Student: What surface does this nanobody cover on its target, a porin family protein from Psychroflexus?

The target sequence is MKYTTALVIIFLTFLSPGTIAQEQNSTLEYGAKFGLSISEFKGAENLKSLRSTFTAGLISEYSLTEKYALQLELLYSRQGSTNRGNEQGSYFEDSVNLNYFNLPILGKYYINKGLAFELGPQFGYLVNATYESKQAENSNKINVDDDFEKLDMSISAGISYKTDWGFLVGARYSLGLNNINDGFNFESSNLNNAVFQLYFGYLIK

The starting binder is DVQLQESGGGLVQAGGSLRLSCAASGSINSFFRMGWWRQAPGKEREFVARINRADDTVLADSVKGRFTISIDSAENTLALQMNRLKPEDTAVYYCFAWPFLNYWGQGTQVTVSS

Modelled complex:
Amino acid sequence: MKYTTALVIIFLTFLSPGTIAQEQNSTLEYGAKFGLSISEFKGAENLKSLRSTFTAGLISEYSLTEKYALQLELLYSRQGSTNRGNEQGSYFEDSVNLNYFNLPILGKYYINKGLAFELGPQFGYLVNATYESKQAENSNKINVDDDFEKLDMSISAGISYKTDWGFLVGARYSLGLNNINDGFNFESSNLNNAVFQLYFGYLIK
Amino acid sequence: DVQLQESGGGLVQAGGSLRLSCAASGSINSFFRMGWWRQAPGKEREFVARINRADDTVLADSVKGRFTISIDSAENTLALQMNRLKPEDTAVYYCFAWPFLNYWGQGTQVTVSS
């Protein structure tokens, strides 16, 4: 509860500039972002558990100098992992779907006018979790919220390119730092989110 | 890591029954997919049965109607009830579980004599 309140307060503060302080060589840009994600869990097999997902939401960038900016995002992000196999010639696809509200807080360093590195923490709040099993023509889905921690803390790094007219593209990798396993109670099951994202967005001044 | 331990194997006459159990180190209700495979001498490991967290069950064609897979929440075990056993069912039976990696037990020997 207190983390949810703090998250909302931080986001509202960032989106409410309060005054016209932008005349001091600082500019505020804001807009929307959409991304295609490839997600998995660190601690699982590294190769065949990838799940293609998406993220979308609001993005703000506050330019501190010509080279440095602070970027705050509020995203809805589908994440998780998929297990695939074959039983007697019957292909199955099991997915654990984790849906988060994510709050990336990124520093950006512009190498040139458009190209930037981005780095910073990301805080995620689990909205819900489901287990879905598809095999043959059958599909079943159940809620598994209780198996996962509500809070996800990650470090994100990436690159982006922003045009003069406000179009943004980028690539980002986010690696979870805390164990999100809350239901398996296995001694060595340290489960962390890992997400690769290709995104685009549009910012206005 | 998940620890899985099978029990209940042994020697039985054809037509008899056995009940295998698989105990897990964590809550068995937390597994998304779990089941049984078997391996006869000189053969590759063969699928027997599985159950997932949505209570969907699948059995191999060779054991349908004779075997039943279930979860015993009170004992925190996965069970395989094997009825009308045949000599062809002779194998080492392995429990497996998937939370996010495939975990296997050590196996329990089932021998069905004529």
């Amino acid at each position: 509860m207190k983390y949810t309140t703090a998250l909302v307060i931080i986001f509202l503060t960032f989106l409410s500039p309060g005054t016209i302080a932008q005349e001091q060589n600082s500019t505020l840009e804001y807009g929307a972002k959409f991304g295609l994600s490839i997600s998995e869990f660190k601690g699982a097999e590294n190769l065949k558990s990838l799940r293609s997902t998406f993220t979308a939401g609001l993005i703000s960038e506050y330019s501190l100098t010509e080279k440095y900016a602070l970027q705050l995002e509020l995203l809805y992000s589908r994440q998780g992992s998929t297990n695939r196999g074959n039983e007697q010639g019957s292909y199955f696809e099991d997915s654990v779907n984790l849906n988060y509200f994510n709050l990336p807080i990124l520093g950006k360093y512009y190498i040139n006018k458009g190209l930037a590195f981005e780095l910073g923490p990301q805080f995620g709040y689990l909205v819900n979790a489901t287990y879905e099993s598809k095999q043959a023509e059958n599909s079943n889905k159940i809620n598994v919220d209780d198996d996962f921690e509500k809070l996800d803390m990650s470090i994100s790094a990436g690159i982006s390119y922003k045009t003069d007219w406000g179009f943004l593209v980028g690539a980002r990798y986010s690696l979870g730092l805390n164990n999100i396993n809350d239901g398996f109670n296995f001694e060595s099951s340290n489960l962390n989110n890992a997400v690769f994202q290709l995104y685009f967005g549009y910012l206005i001044k | 890591d998940v620890q899985l331990q099978e029990s209940g194997g042994g020697l039985v006459q054809a037509g008899g029954s056995l009940r295998l159990s698989c105990a897990a180190s964590g809550s068995i209700n937390s597994f998304f997919r779990m089941g049984w495979w078997r391996q006869a001498p000189g053969k590759e490991r063969e699928f027997v049965a599985r159950i997932n967290r949505a209570d969907d069950t699948v059995l191999a064609d060779s054991v349908k109607g004779r075997f039943t897979i279930s979860i015993d929440s009170a004992e925190n075990t996965l069970a395989l009830q094997m009825n009308r056993l045949k000599p062809e069912d002779t194998a080492v039976y392995y429990c497996f579980a998937w939370p996010f990696l495939n975990y296997w037990g050590q196996g329990t020997q089932v021998t069905v004599s004529s």

Tutor: It covers several strands, neighbouring loops and a bit of helix, where aromatic and acidic side chains mingle. All structures and binding outcomes here are computed, not measured. Numbering runs sequentially along each chain, without an antibody scheme. Each design makes substitutions in the best binder so far, the template.

Student: Imagine Phe31Leu + Pro99Leu. Phe31 in CDR1 rests on target Phe186, and Pro99 in CDR3 on target Phe184. How does affinity compare?

Tutor: It is predicted to be far lower than the template's. No reliable pose emerges, so the contacts cannot say which substitution is responsible.

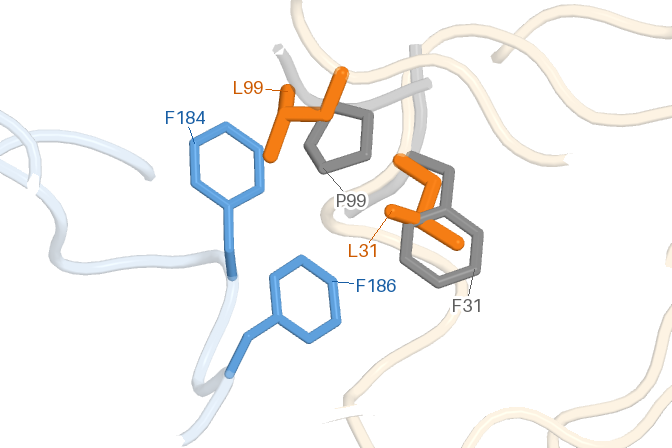
Phe31Leu + Pro99Leu on the template's pose by target Phe184 and Phe186, with old side chains gray, new ones orange and target residues blue. Throughout, dashed lines are the polar contacts of just the one model drawn; the text follows the consensus of the predictions, so the two can differ.

Student: What is the effect of Phe32Ile + Arg53Asp + Leu101Ala? Phe32 nestles among target Val96, Tyr131, Val144 and Phe184, Arg53 in CDR2 pairs with target Asp147, and Leu101 meets target Glu45.

Tutor: Predicted affinity drops sharply, with no dependable pose. One possible cause is repulsion between the new aspartate and target Asp147.

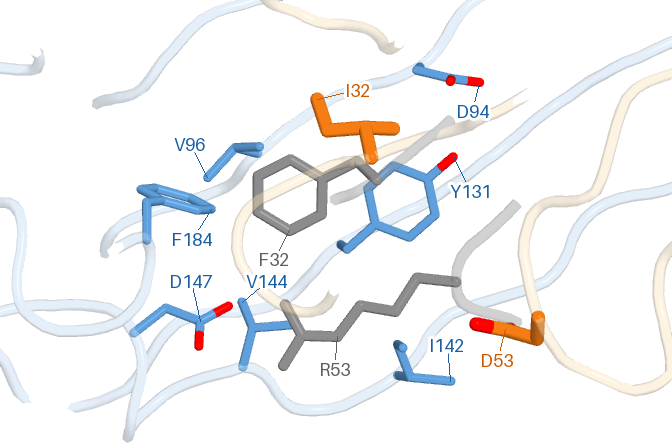
Phe32Ile + Arg53Asp on the template's pose, near target Val96, Tyr131 and Asp147.

Student: Is binding better after Phe32Tyr + Ala54Gly + Leu101Gln? Two of those positions we have just met, and Ala54 grazes target Asn140 and Ile142.

Tutor: Better, yes, by prediction, and this becomes the template. Tyr32 keeps most of the ring's packing and hydrogen-bonds to target Asp147, while Gln101 bonds to the backbone of target Glu45. Gly54 has no steady partner. Binder Asp1 gains a backbone bond to target Glu187, and binder Asp56 loses its bond to target Asn140. Adding polar bonds while retaining packing probably helps, though no substitution is isolated.

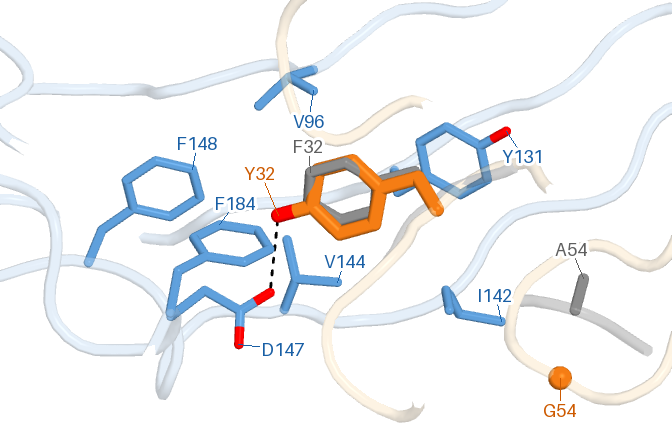
Phe32Tyr + Ala54Gly with target Tyr131, Ile142, Asp147 and Phe184.

Student: Suppose we take Ser30Val + Tyr32Phe + Phe96Leu. Ser30 touches target Phe184, Tyr32 bonds to target Asp147, and Phe96 brushes target Glu87. How does it compare?

Tutor: Its expected affinity is much lower, and its placement uncertain. Losing the hydroxyl may contribute, but the starting binder docks with Phe32, so that is unlikely to be the whole story.

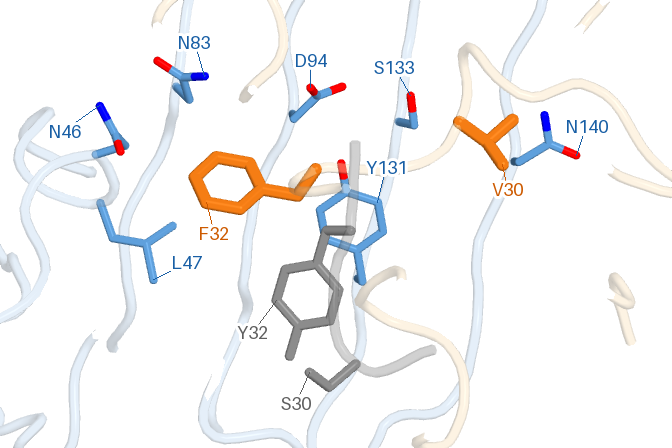
Ser30Val + Tyr32Phe with target Asn83, Asp94 and Tyr131.

Student: How does Arg33His + Gln101Phe affect affinity? Arg33 in CDR1 forms salt bridges with target Glu87 and Asp94 and also contacts target Phe92 and Ser133. Gln101 holds target Glu45.

Tutor: Computed affinity decreases greatly, without a trustworthy pose. Histidine is short and mostly neutral, so it probably cannot span those acids, and phenylalanine's side chain cannot replace glutamine's hydrogen bond.

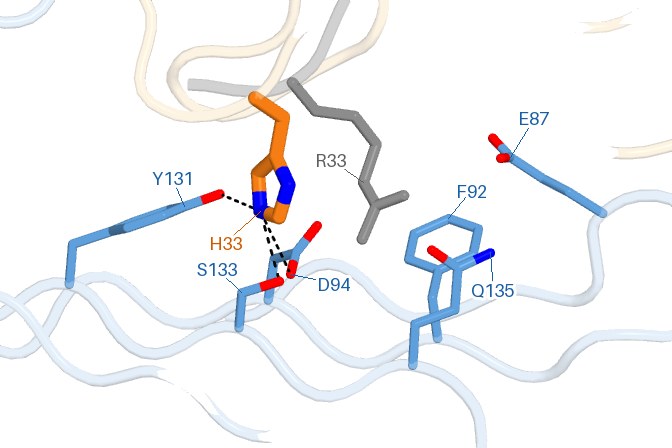
Arg33His with target Glu87, Phe92 and Asp94.

Student: Does Ser27Thr + Tyr32Phe + Arg33Phe bind better, or not? Ser27 has no regular partner, Tyr32 reaches target Asp147, and Arg33 bridges those acids.

Tutor: It is predicted to be far worse, and the pose changes. Phe32 now meets target Leu47, Asn181 and Leu191, Phe33 lies against target Tyr131, Val144 and Asp147, and Thr27 stays free. Losing the salt bridges may remove what orients the binder.

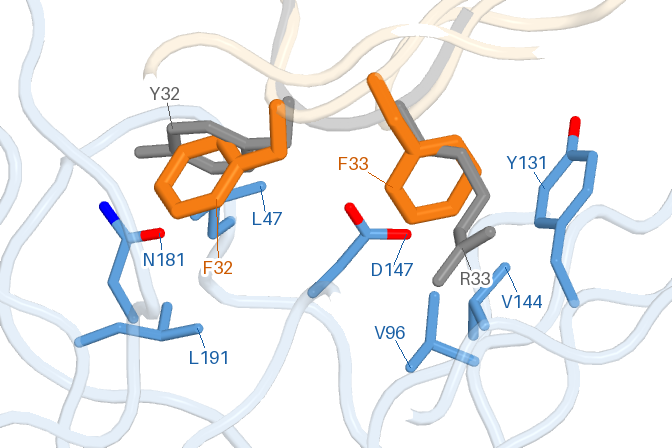
Tyr32Phe + Arg33Phe, with the template laid onto the new pose, near target Leu47, Tyr131 and Leu191.

Student: Picture Arg53Gln + Trp98Tyr + Phe100Leu against the template. Arg53 pairs with target Asp147. In CDR3, Trp98 leans on target Asn83 and Val96, and Phe100 sits among target Phe41, Phe148, Phe184 and Leu191.

Tutor: Modelled affinity is far lower, and no pose is convincing. A lost charge and smaller side chains in hydrophobic sites could each contribute.

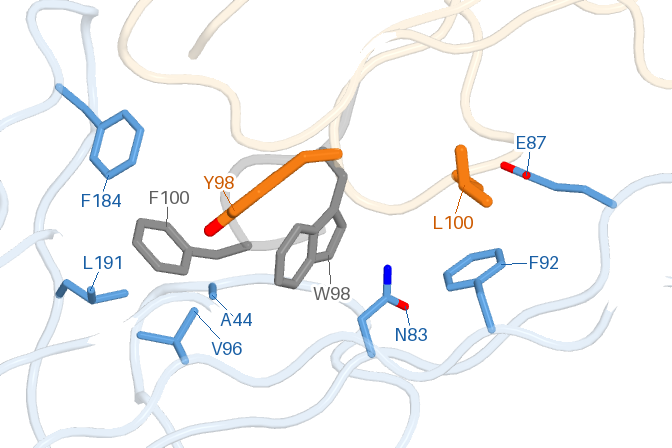
Trp98Tyr + Phe100Leu on the template's pose, near target Asn83, Val96 and Phe184.

Student: What does Tyr32Arg + Arg50Lys + Arg53Phe do? Tyr32 lies against target Val96 and Tyr131, Arg50 engages target Glu87 and Gln135, and Arg53 meets target Ile142 and Asp147.

Tutor: Predicted affinity falls steeply, leaving the placement unresolved. Plausibly, a charge suits the largely hydrophobic site of binder position 32 poorly, while Phe53 cannot form a salt bridge.

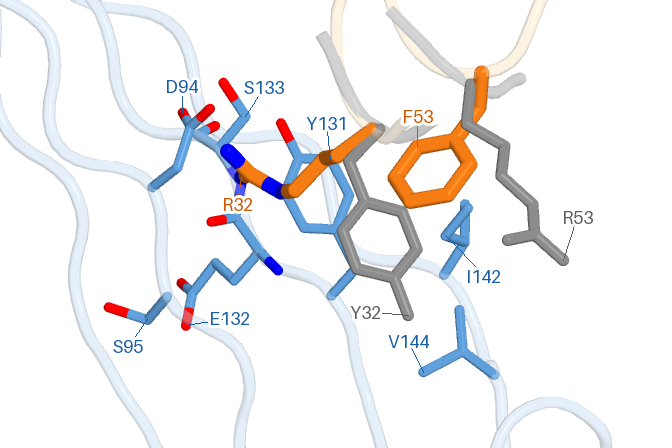
Tyr32Arg + Arg53Phe on the template's pose, near target Asp94, Tyr131 and Ile142.

Student: Is Phe31Tyr + Arg33Ile + Phe96Leu an improvement? Phe31 touches target Phe186, Arg33 bridges target Glu87 and Asp94, and Phe96 skims that same glutamate.

Tutor: No, binding is expected to be much worse. There is no reliable pose, but isoleucine's inability to pair with acids is a likely factor.

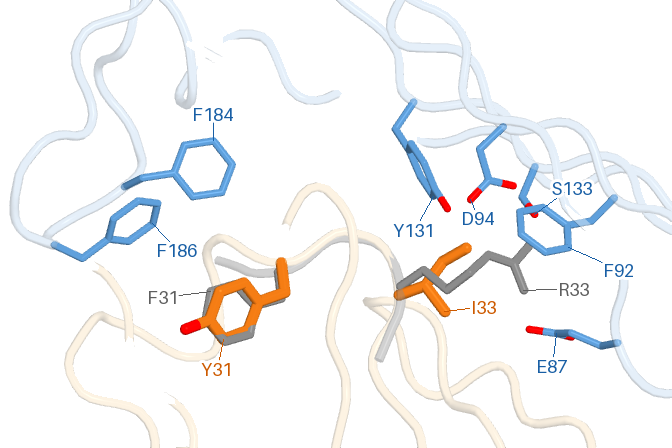
Phe31Tyr + Arg33Ile on the template's pose, near target Glu87, Asp94 and Phe186.

Student: How would a design differing only by Arg33Phe + Trp98Phe compare? Arg33 holds the acid pair, and Trp98 covers target Asn83 and Val96.

Tutor: It has far lower computed affinity and no settled placement. A ring presumably cannot replace arginine's charge, and shrinking the tryptophan may cost packing too.

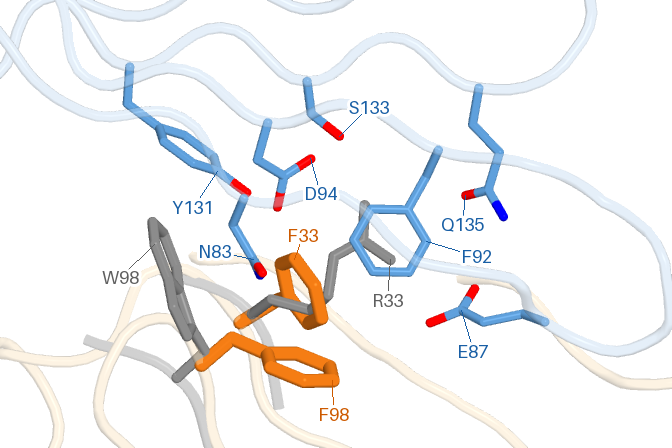
Arg33Phe + Trp98Phe on the template's pose, near target Asn83, Glu87 and Asp94.

Student: Evaluate Phe31Leu + Phe96Trp. The existing rings rest on target Phe186 and graze target Glu87, respectively.

Tutor: Predicted affinity decreases greatly, yet both new residues keep those contacts. Binder Trp98 loses target Val96, while binder Arg33 adds packing against target Asp94. These small shifts don't explain so large a drop.

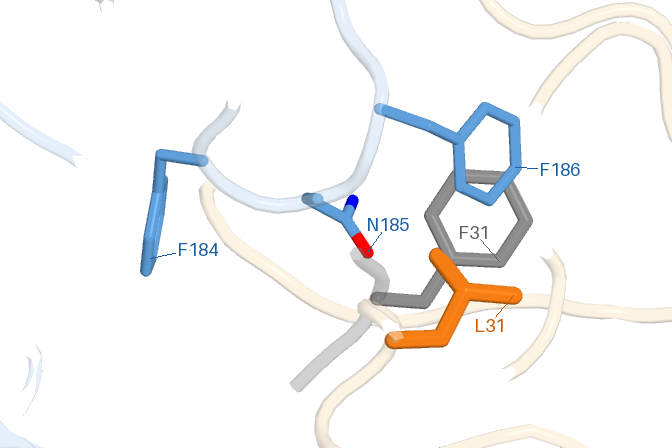
Phe31Leu with target Phe184, Asn185 and Phe186.

Student: Is binding better with Gly26Asp + Arg53Ser + Phe100Val? Gly26 brushes target Asn185 and Phe186, Arg53 pairs with target Asp147, and Phe100 occupies the target's aromatic cluster.

Tutor: No, the prediction is far worse, with no credible pose. Valine probably underfills the cluster, and serine gives up the salt bridge.

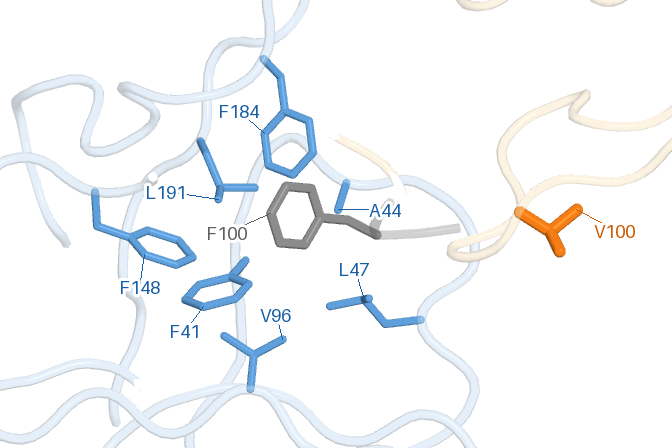
Phe100Val on the template's pose, among target Phe41, Phe148, Phe184 and Leu191.

Student: Imagine Arg33Lys + Gln101Ser, replacing the partners of the target's acid pair and of its Glu45. Where does affinity land?

Tutor: Far below the template's, as modelled, and the pose is uncertain. Lysine keeps the charge, so arginine's broad, branched tip may matter. However, serine may also be too short to reach target Glu45.

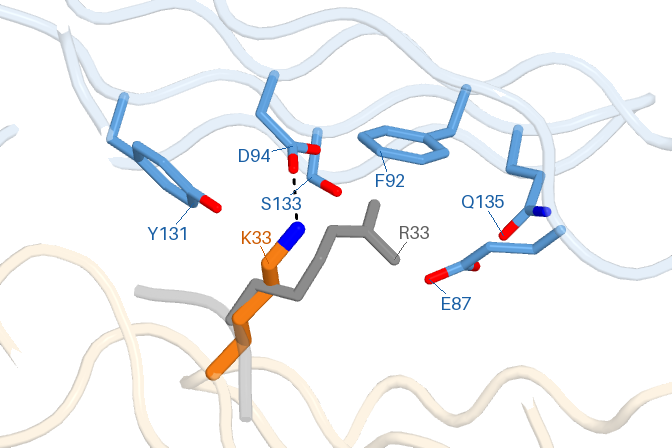
Arg33Lys with target Glu87, Asp94 and Ser133.

Student: What effect has Arg53Phe + Asp56Tyr + Trp98Asn? Arg53 meets target Ile142 and Asp147, Asp56 just reaches target Asn140, and Trp98 covers target Asn83 and Val96.

Tutor: Expected affinity drops heavily. No dependable pose shows why, though losing both a salt bridge and a broad ring is a reasonable guess.

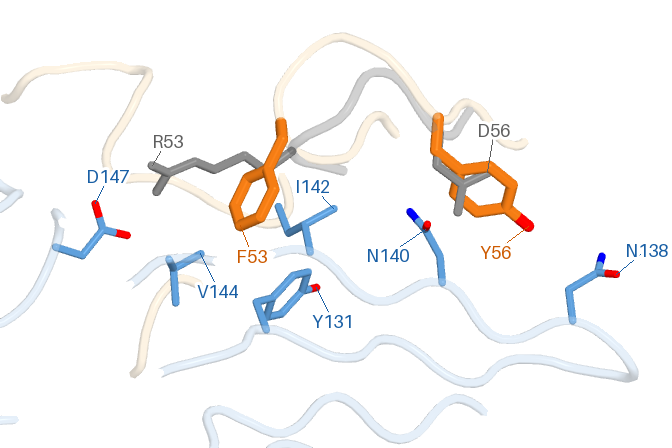
Arg53Phe + Asp56Tyr on the template's pose, near target Asn140, Ile142 and Asp147.

Student: Does Val58Leu + Pro99Leu bind better, or not? Val58 in CDR2 has no lasting contact, and Pro99 rests on target Phe184.

Tutor: It is predicted to bind better, and becomes the template. Leu99 spans target Phe184 and Phe186, Leu58 grazes target Glu87 and Gln135, and binder Ser30 picks up target Phe186. Leucine's longer reach probably suits this aromatic loop, though the substitutions aren't separated. This also casts suspicion on Phe31Leu in the first design.

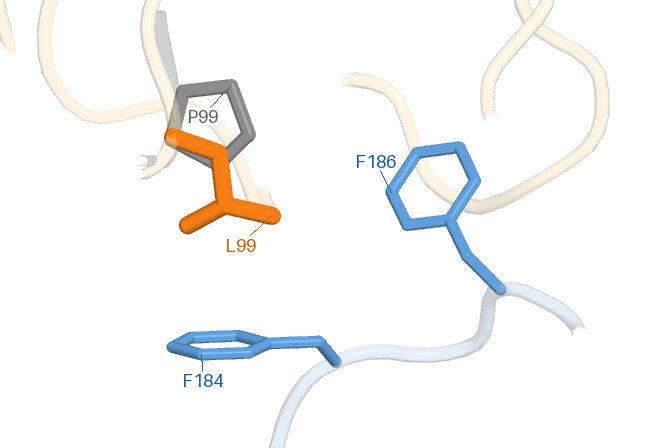
Pro99Leu with target Phe184 and Phe186.

Student: How does Gly26Ser + Arg53Tyr + Leu58Thr compare with that? Gly26 skims target Asn185 and Phe186, Leu58 has those light contacts, and Arg53 engages target Asn140, Ile142 and Asp147.

Tutor: Its computed affinity is much lower. Tyr53 lies against target Tyr131, Ile142 and Val144 but lacks the salt bridge. Ser26 still skims, Thr58 loses touch, and binder Ser30, Phe31 and Trp98 shed packing. The new ring apparently cannot offset these losses.

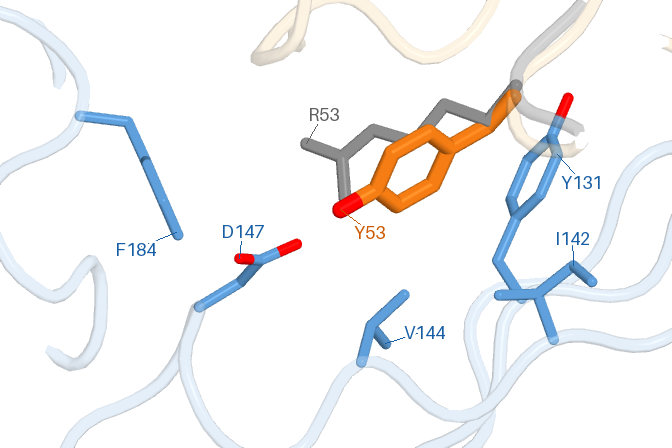
Arg53Tyr with target Tyr131, Ile142, Val144 and Asp147.

Student: Evaluate Ser27Glu + Tyr32Arg. Ser27 brushes target Asn185 and Phe186, while Tyr32 fills its hydrophobic site and bonds to target Tyr131 and Asp147.

Tutor: Predicted affinity decreases sharply, with no reliable placement. Both designs with Arg32 fare badly, suggesting that this site favors a ring, though neither isolates it.

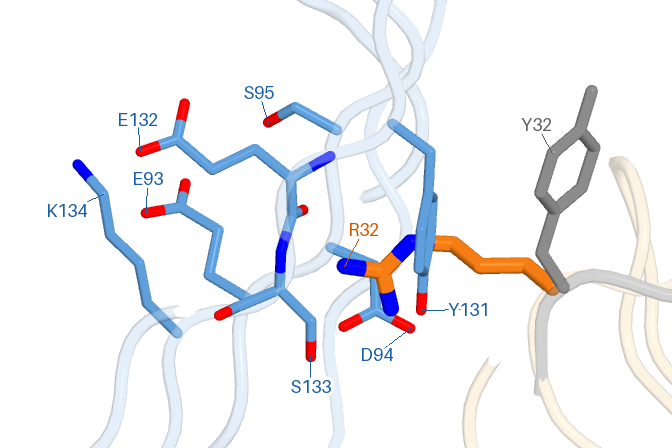
Tyr32Arg on the template's pose, near target Asp94, Tyr131 and Ser133.

Student: Is binding better after Arg53Pro + Trp98Tyr? Arg53 contacts target Asn140, Ile142 and Asp147, and Trp98 target Asn83 and Val96.

Tutor: No, it is modelled as far worse. Pro53 keeps target Asn140 and Ile142 but not the salt bridge. Tyr98 trades target Val96 for Tyr131, and binder Tyr32 loses its backbone bond to that tyrosine. The missing charge and rearranged packing may both matter.

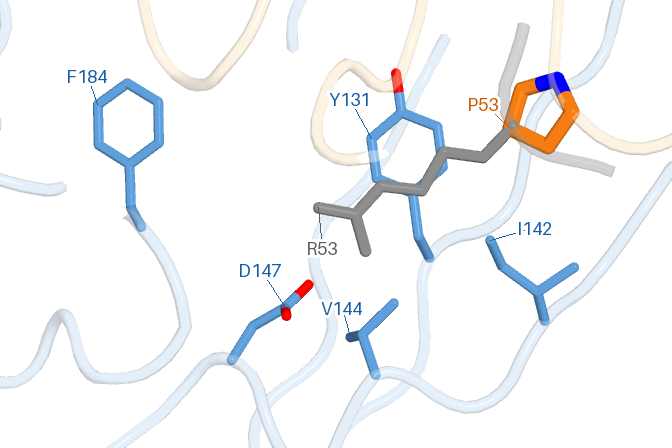
Arg53Pro with target Tyr131, Ile142 and Asp147.

Student: Which design is best overall?

Tutor: The one carrying Phe32Tyr + Ala54Gly + Val58Leu + Pro99Leu + Leu101Gln. It is predicted to bind far better than the start, with a confidently modelled interface.

Its sequence is DVQLQESGGGLVQAGGSLRLSCAASGSINSFYRMGWWRQAPGKEREFVARINRGDDTLLADSVKGRFTISIDSAENTLALQMNRLKPEDTAVYYCFAWLFQNYWGQGTQVTVSS

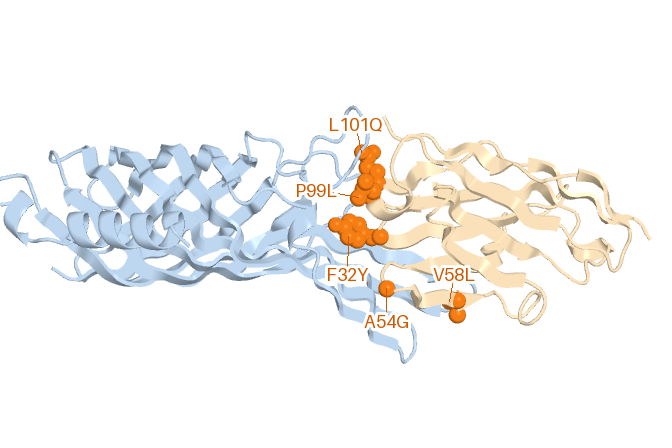
The whole final complex, with the target pale blue, the binder pale orange and side chains that differ from the start as orange spheres.

Student: So what does this target want from a binder?

Tutor: The predictions favor arginines facing its acids: binder Arg33 at target Glu87 and Asp94, binder Arg50 at target Glu87, and binder Arg53 at target Asp147. At binder position 32 they favor tyrosine, whose ring packs while its hydroxyl can reach that last acid.

They also favor bulky hydrophobic cover: binder Phe31 and Leu99 on the loop bearing target Phe184 and Phe186, binder Trp98 over target Asn83 and Val96, and binder Phe100 in the aromatic cluster. Glutamine at binder position 101 adds a hydrogen bond to the target's backbone.

Since the substitutions come in groups, these individual preferences are inferences. Still, the predictions argue against replacing Arg33 or Arg53, putting arginine at position 32, or shrinking the binder's rings at 31, 98 and 100.